# Mutational analysis of an antibody Fv against an ABM domain-containing protein

Target sequence: MAFPVSATFKPAPDGTVFIVNVIHAHPGRQEDAFQAIQDVVHYVARTKPGFLWSNLAKSTDGKTVVNIEAISGAGKVDEFFSDPVFLEKFRKLDAVSTSEFHTYQVDDLVLPGLPAA

Starting Fv: VH: QVHLVQSGSELKKPGASVKVSCKASGYDLYYLSMKWVRQAPGQGLEWMGWIHAFFSRQAYAQGFTGRFVFSLDTSVDTAFLEISSLKTEDTGIYYCATNVWKVNPELDTSTLTGNVWGRGTLVTVSS VL: QSVLTQPPSASGTPGQSVNISCSGSSSNIGDRYVYWYQQLPGTAPKLLIYRDDERASGVPDRFSGSKSDTSASLAISGLRSEDEADYYCATSGDFDSAGLFGGGTKLTVL

Here is the predicted structure of the unmutated complex.
Amino acid sequence: MAFPVSATFKPAPDGTVFIVNVIHAHPGRQEDAFQAIQDVVHYVARTKPGFLWSNLAKSTDGKTVVNIEAISGAGKVDEFFSDPVFLEKFRKLDAVSTSEFHTYQVDDLVLPGLPAA
Amino acid sequence: QVHLVQSGSELKKPGASVKVSCKASGYDLYYLSMKWVRQAPGQGLEWMGWIHAFFSRQAYAQGFTGRFVFSLDTSVDTAFLEISSLKTEDTGIYYCATNVWKVNPELDTSTLTGNVWGRGTLVTVSS
Amino acid sequence: QSVLTQPPSASGTPGQSVNISCSGSSSNIGDRYVYWYQQLPGTAPKLLIYRDDERASGVPDRFSGSKSDTSASLAISGLRSEDEADYYCATSGDFDSAGLFGGGTKLTVL
Repeated sequence: MAFPVSATFKPAPDGTVFIVNVIHAHPGRQEDAFQAIQDVVHYVARTKPGFLWSNLAKSTDGKTVVNIEAISGAGKVDEFFSDPVFLEKFRKLDAVSTSEFHTYQVDDLVLPGLPAA
Repeated sequence: QVHLVQSGSELKKPGASVKVSCKASGYDLYYLSMKWVRQAPGQGLEWMGWIHAFFSRQAYAQGFTGRFVFSLDTSVDTAFLEISSLKTEDTGIYYCATNVWKVNPELDTSTLTGNVWGRGTLVTVSS
Repeated sequence: QSVLTQPPSASGTPGQSVNISCSGSSSNIGDRYVYWYQQLPGTAPKLLIYRDDERASGVPDRFSGSKSDTSASLAISGLRSEDEADYYCATSGDFDSAGLFGGGTKLTVL
């Protein structure tokens, strides 16, 4: 098997915000935390302009969930802080976990080398 | 319905401090995004920034990152703006504001329907 | 340098239409929501338009907003004397910043 030769990595749209939320589930509550953040992210995907994608993952040790999310239009996101449906869904997440999230810009993209010909 | 009640006018000398209050009623301040706006005499509006208790986050506009501090006391549903080392150019009306939303439980959505502003607090800084 | 530029004044007669422009850049208008506020003399501002073109509750349909990648416009049709006010465009903030206000436009209804 060979690596893709024509893989294309396109620049994110201007103003894209990359968010990583590391969700520290309360003991034994990883699945509850996953379902809660899943509900938040599906709501955002359904209702908020500029949602691009999300990757939701459970840690293999059962302790965390991570949401890795991209949103186009960084200035469109401040109203999340006051949307009552978003807040109620996020409150359910906070009942079973503690969120540590930051916004990021990508400073480097490291890809595997091409296979030898 | 959300109402915002701001503290009364302040007359201060340069170098003093002032703390403007904004009491929310009709909704739990914990869930509000409280925004602050300055209007100098005869001038336009300036966003100063915002604060939100639920996410423990805040942001300040350029030019407001030093002497201006937002805070909240959710036990009395009151937001505060503190300005230290007052200058004469800090003279103006200071507004608090928050968004108003309508929840549609059938669609599991909400829409922004407007906002609520306090009446403003005049801060006058003169020698 | 993030600046939203509005004409300092605008005028019209009762029954006419007026447009108030708001010029910026793709990074402050294209990538953000645009809001419009009305400020009557001696009062706090009032939200007219949010999310570029949505009317706030209770705002008559003669007020409308539109935008392109670098500019926004508030249209007021059927002008009335009570529309005499200052009008501000503004942009939304993000997770780490506040938005911006334009310089304001004084509308006179002659």

The site on this ABM domain-containing protein centers on a largely helical stretch from Lys76 to Arg91. In the starting complex, heavy CDR-H2 covers a hydrophobic patch around Phe81, Leu87 and Phe90, while CDR-H3 reaches from Ser82 and Pro84 to Arg46. The light chain meets the Ala74–Gly75 loop, the charged Lys76, Asp78 and Glu79, and the strand residues Ile19 and Thr103.

All structures and binding effects described here are computed, not measured. Numbering is sequential along each chain. Binder residues are labeled heavy or light, and unlabeled residues belong to the target. Each round mutates the reference, meaning the best design so far.

## Round 1

With asparagine in place of light Tyr33, the predicted interface is about as strong as before. Packing against Lys76 and Glu79 gives way to a hydrogen bond with Asp78. Light Asp31 gains a backbone hydrogen bond to Gly75, while heavy Lys35 loses its salt bridge to Asp78. These changes may offset one another, and the starting design remains the reference.

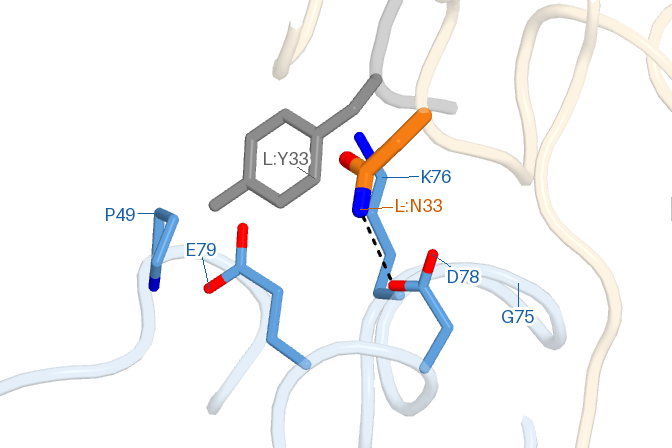
Asparagine in place of light Tyr33 near Lys76, Asp78 and Glu79, with the old side chain gray, the new one orange and target residues blue. These views use one predicted model apiece and draw its polar contacts as dashes; only those that persist from model to model count as bonds in the text.

## Round 2

Tyrosine in place of heavy Trp101 is modeled with aspartate in place of light Tyr33, and the pair appears to impair binding severely. The smaller ring still lies against Ser82, Asp83 and Pro84, but loses the Glu79 contact and the hydrogen bonding to Ser82. Light Asp33 forms a salt bridge with Lys76, close to the like-charged Glu79. Losing the indole is a plausible cause, though neither mutation is isolated. The pair is discarded.

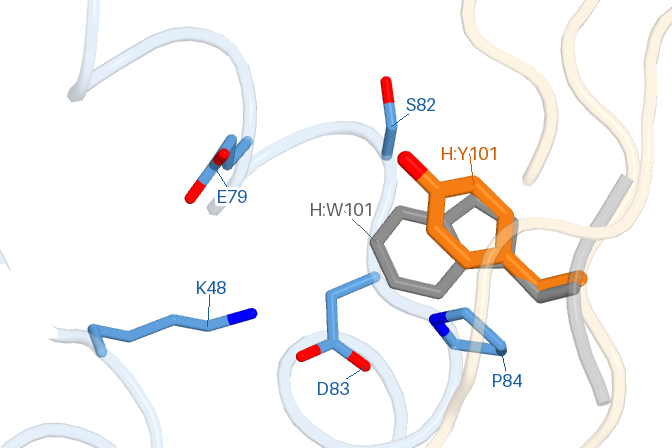
Tyrosine in place of heavy Trp101, with Glu79, Ser82 and Pro84.

## Round 3

Introduced together, valine in place of heavy Ser110 and lysine in place of light Tyr33 give a much lower predicted affinity. Valine touches Asp83, Pro84 and Val85 but has no hydroxyl to hydrogen-bond with Tyr43 and Asp83. The lysine only grazes the target, and light Arg51 loses its salt bridge to Glu79. The polar losses probably outweigh the added packing, and the reference stands.

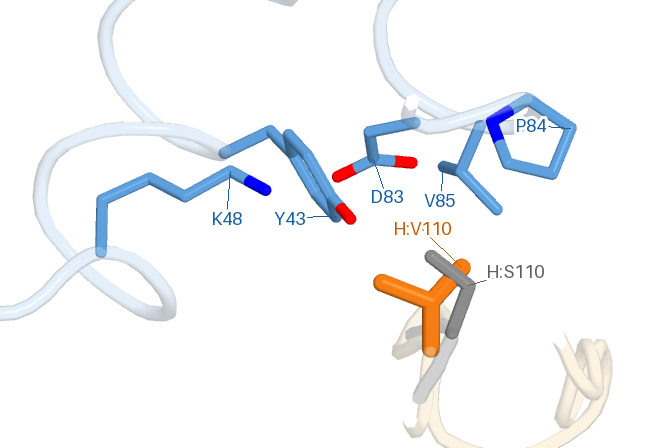
Valine in place of heavy Ser110, with Tyr43, Asp83 and Pro84.

## Round 4

In the variant with asparagine in place of heavy Tyr27, computed engagement of the target persists essentially unchanged. This CDR-H1 tyrosine only brushes Pro84, and asparagine makes no lasting contact, suggesting a peripheral position. The mutation is not retained.

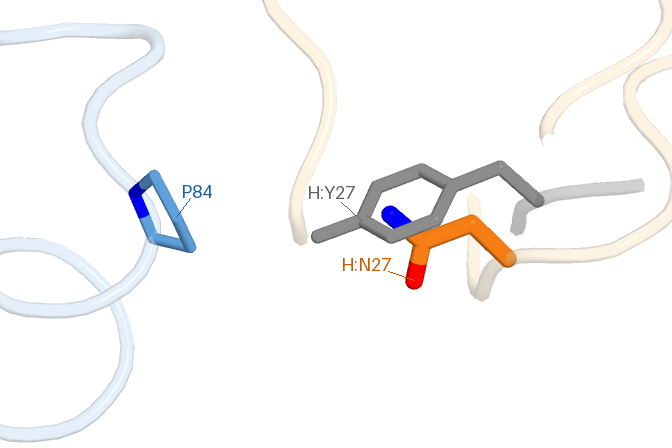
Asparagine in place of heavy Tyr27, with Pro84.

## Round 5

With aspartate in place of heavy Lys35, leucine in place of heavy Arg57 and alanine in place of light Ser92, the model suggests that recognition is hindered. The charge reversal turns a salt bridge with Asp78 into a likely repulsion. Leucine keeps Phe81 but no longer reaches Phe101, and alanine cannot hydrogen-bond to the Gly75 backbone. Any of these could contribute, and none is kept.

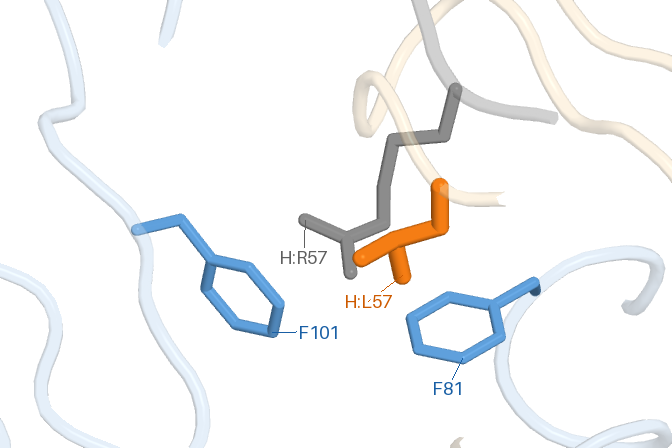
Leucine in place of heavy Arg57, with Phe81 and Phe101.

## Round 6

With glutamine in place of heavy His52, the interface is predicted to become stronger. Both side chains rest against Phe81 and hydrogen-bond to its backbone, and glutamine gives up a contact with Leu87, so the contacts do not explain the gain. This variant becomes the reference.

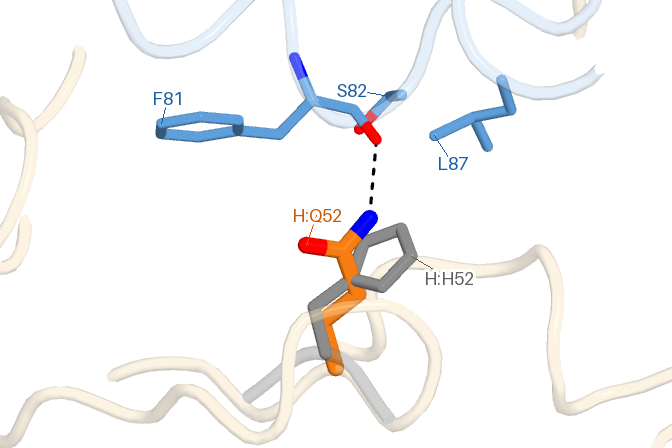
Glutamine in place of heavy His52, with Phe81 and Leu87.

## Round 7

Modeled here are leucine in place of heavy Ser33, serine in place of light Asp31 and glycine in place of light Asp94, which together appear to enhance binding. All three positions previously make little contact. Leucine now packs against Val77 and Ser82, the backbone of light Ser31 hydrogen-bonds to Ala74 and Lys76, and glycine skims Lys76 and Val77. Heavy Asn99 also gains a hydrogen bond to Ser82. A closer fit may underlie the improvement, and all three mutations are carried forward.

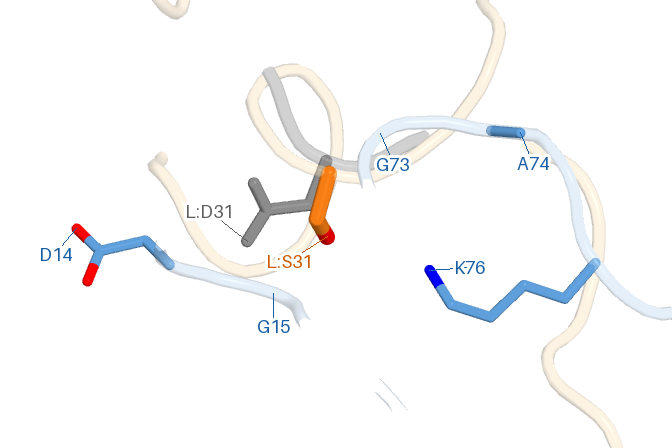
Serine in place of light Asp31, with Asp14, Ala74 and Lys76.

## Round 8

Introduced into CDR-H2, leucine in place of heavy Phe54 compromises the predicted affinity. The phenyl ring spans Leu87, Phe90 and Arg91 along a helix, whereas leucine reaches only Leu87. Hydrophobicity alone seems insufficient without the breadth of the ring, and the phenylalanine stays.

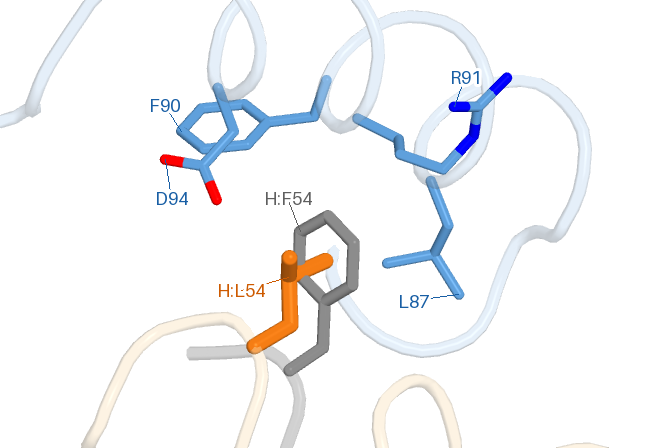
Leucine in place of heavy Phe54, with Leu87, Phe90 and Arg91.

## Round 9

With aspartate in place of heavy Tyr31 and phenylalanine in place of light Ser31, modeled engagement holds roughly steady. The aspartate retains contact with Leu87 and adds a salt bridge to Arg91. Phenylalanine settles against Asp14 and Gly15, but the backbone hydrogen bonds to Ala74 and Lys76 disappear. A gain and a loss may cancel, and the reference is unchanged.

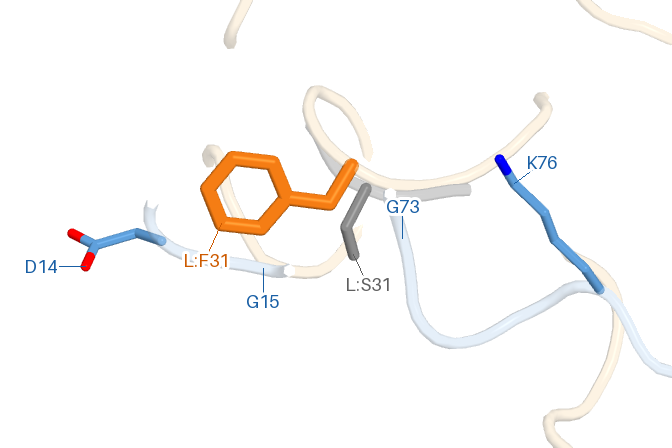
Phenylalanine in place of light Ser31, with Asp14 and Gly15.

## Round 10

The model suggests that leucine in place of heavy Phe55, combined with lysine in place of light Arg51, greatly hinders recognition. Leucine leaves the cluster of Phe81, Phe86, Leu87 and Phe90 and touches Phe101 instead. Lysine keeps the positive charge but not the salt bridge to Glu79, and the bridge from heavy Lys35 to Asp78 also breaks. Shape and reach seem to matter even in conservative exchanges, though their separate costs are unknown. Both are dropped.

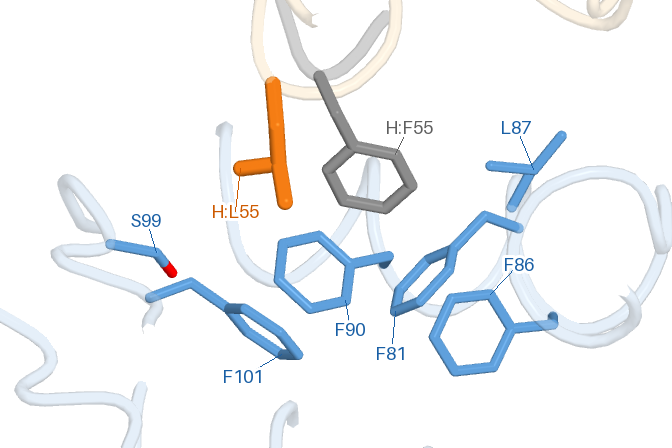
Leucine in place of heavy Phe55, with Phe81, Phe86, Phe90 and Phe101.

## Round 11

With aspartate in place of both heavy Tyr31 and light Tyr33, the predicted interface strengthens. Heavy Asp31 again keeps Leu87 and pairs with Arg91. Light Asp33 trades packing on Ala74, Gly75 and Glu79 for a salt bridge to Lys76, despite the nearby charge of Glu79, and light Gly93 gains a backbone hydrogen bond to Lys76.

Charge pairing at both ends of the helical stretch probably helps. Each aspartate has appeared before without a net gain (rounds 2 and 9), so the accompanying mutations seem to matter. This variant is the new reference.

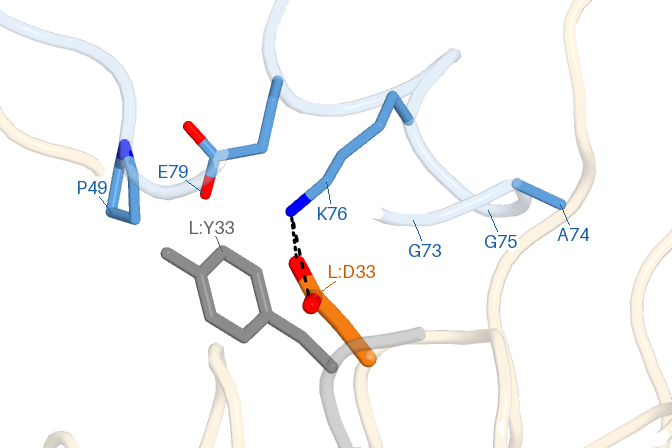
Aspartate in place of light Tyr33, with Gly75, Lys76 and Glu79.

## Round 12

Glycine in place of light Ser31 and proline in place of light Gly93 are modeled together and appear to leave binding largely unaffected. The backbone hydrogen bonds to Ala74, Lys76 and Val77 survive, which may explain the tolerance. Proline adds packing against Val77 and Asp78, while heavy Leu33 loses Asp78 and Ser82. Neither mutation is adopted.

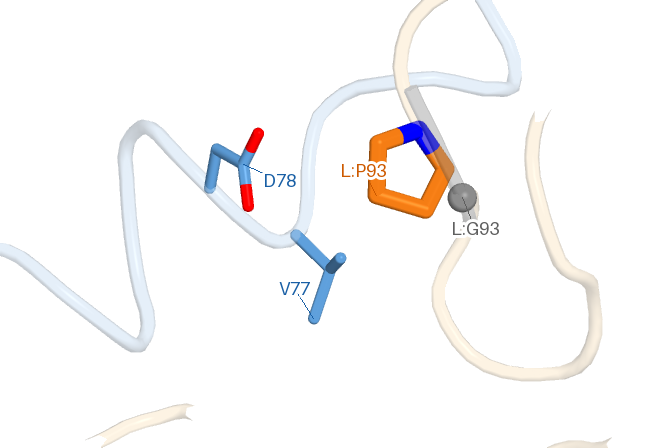
Proline in place of light Gly93, with Val77 and Asp78.

## Round 13

Phenylalanine in place of light Tyr50 and valine in place of light Gly94 together lower the expected affinity. At the framework position, either ring only grazes Glu79. Valine adds contacts with Ala74 and Asp78, but heavy Leu33 loses its packing against Val77, Asp78 and Ser82. Added bulk in CDR-L3 may disturb the neighboring fit, although valine is not tested alone. The reference is retained.

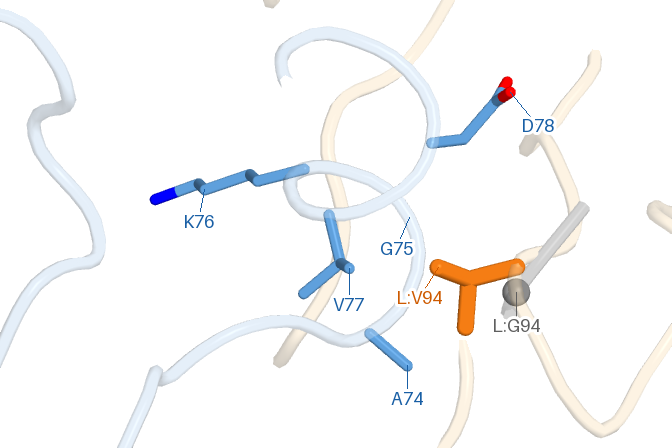
Valine in place of light Gly94, with Ala74, Val77 and Asp78.

## Round 14

With tyrosine in place of heavy Asp31, methionine in place of heavy Gln52 and isoleucine in place of light Phe95, computed engagement wanes. The reversion removes the Arg91 salt bridge, and methionine reaches Leu87 but loses the hydrogen bond to the Phe81 backbone. Isoleucine keeps Ile19, Phe81 and Thr103 while giving up Lys76, Val77, Phe80 and Phe101. Each loss is a possible contributor, and the set is discarded.

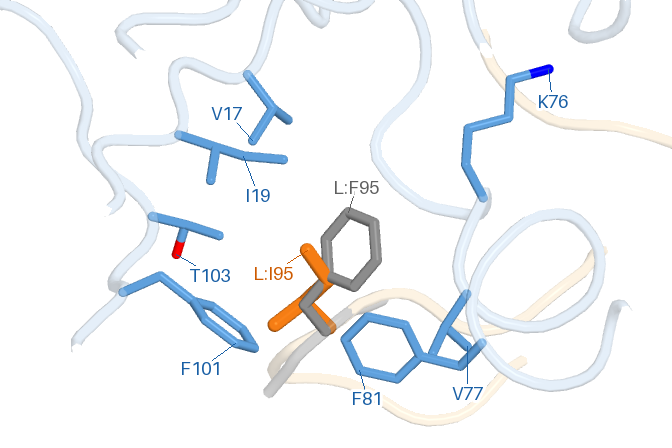
Isoleucine in place of light Phe95, with Ile19, Val77, Phe81 and Phe101.

## Round 15

The model suggests that aspartate in place of light Gly93 has little effect on recognition. The carboxylate lies near the like-charged Asp78, and heavy Leu33 and heavy Trp50 lose some packing. As with proline, however, the backbone hydrogen bonds to Lys76 and Val77 persist and may matter more than the side chain. The glycine stays.

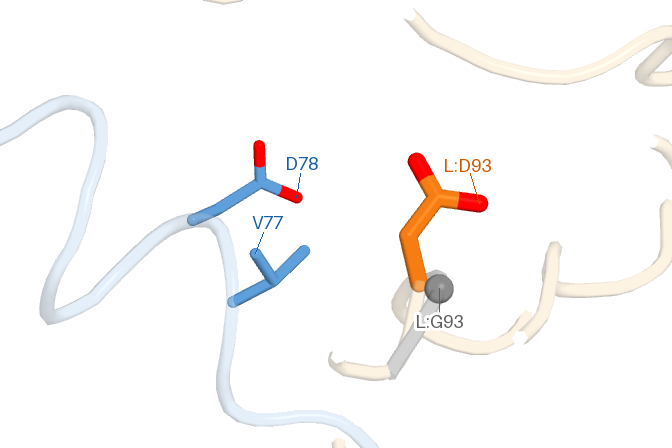
Aspartate in place of light Gly93, with Val77 and Asp78.

## Final design and target preferences

The best design comes from round 11: VH: QVHLVQSGSELKKPGASVKVSCKASGYDLYDLLMKWVRQAPGQGLEWMGWIQAFFSRQAYAQGFTGRFVFSLDTSVDTAFLEISSLKTEDTGIYYCATNVWKVNPELDTSTLTGNVWGRGTLVTVSS VL: QSVLTQPPSASGTPGQSVNISCSGSSSNIGSRDVYWYQQLPGTAPKLLIYRDDERASGVPDRFSGSKSDTSASLAISGLRSEDEADYYCATSGGFDSAGLFGGGTKLTVL

It differs from the start by Asp31, Leu33 and Gln52 in the heavy chain and Ser31, Asp33 and Gly94 in the light chain. Its predicted binding is far better, and its interface is modeled with confidence.

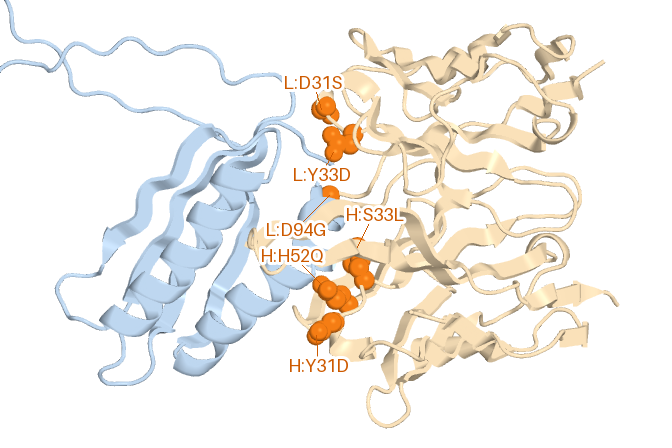
The final complex, with the target pale blue, the binder pale orange and side chains that differ from the start as orange spheres.

The predictions favor an aromatic core: heavy Phe54 and heavy Phe55 over Leu87 and Phe90, light Phe95 between Phe81 and the strands, and heavy Trp101 at Ser82. Of these, only heavy Phe54 is tested alone. Beside this core, glutamine is preferred to histidine at heavy position 52, and heavy Leu33 packs against Val77.

Around the core, combined mutations point to complementary charges, with heavy Asp31 facing Arg91, light Asp33 facing Lys76, heavy Lys35 facing Asp78 and light Arg51 facing Glu79. They also favor a hydroxyl at heavy position 110 and backbone hydrogen bonding along Ala74 to Val77, where light positions 31 and 93 tolerate some variation. The changes to avoid, on these predictions, are shrinking the core aromatics, removing the polar partners of Asp78, Glu79 or Asp83, and adding branched bulk at light position 94.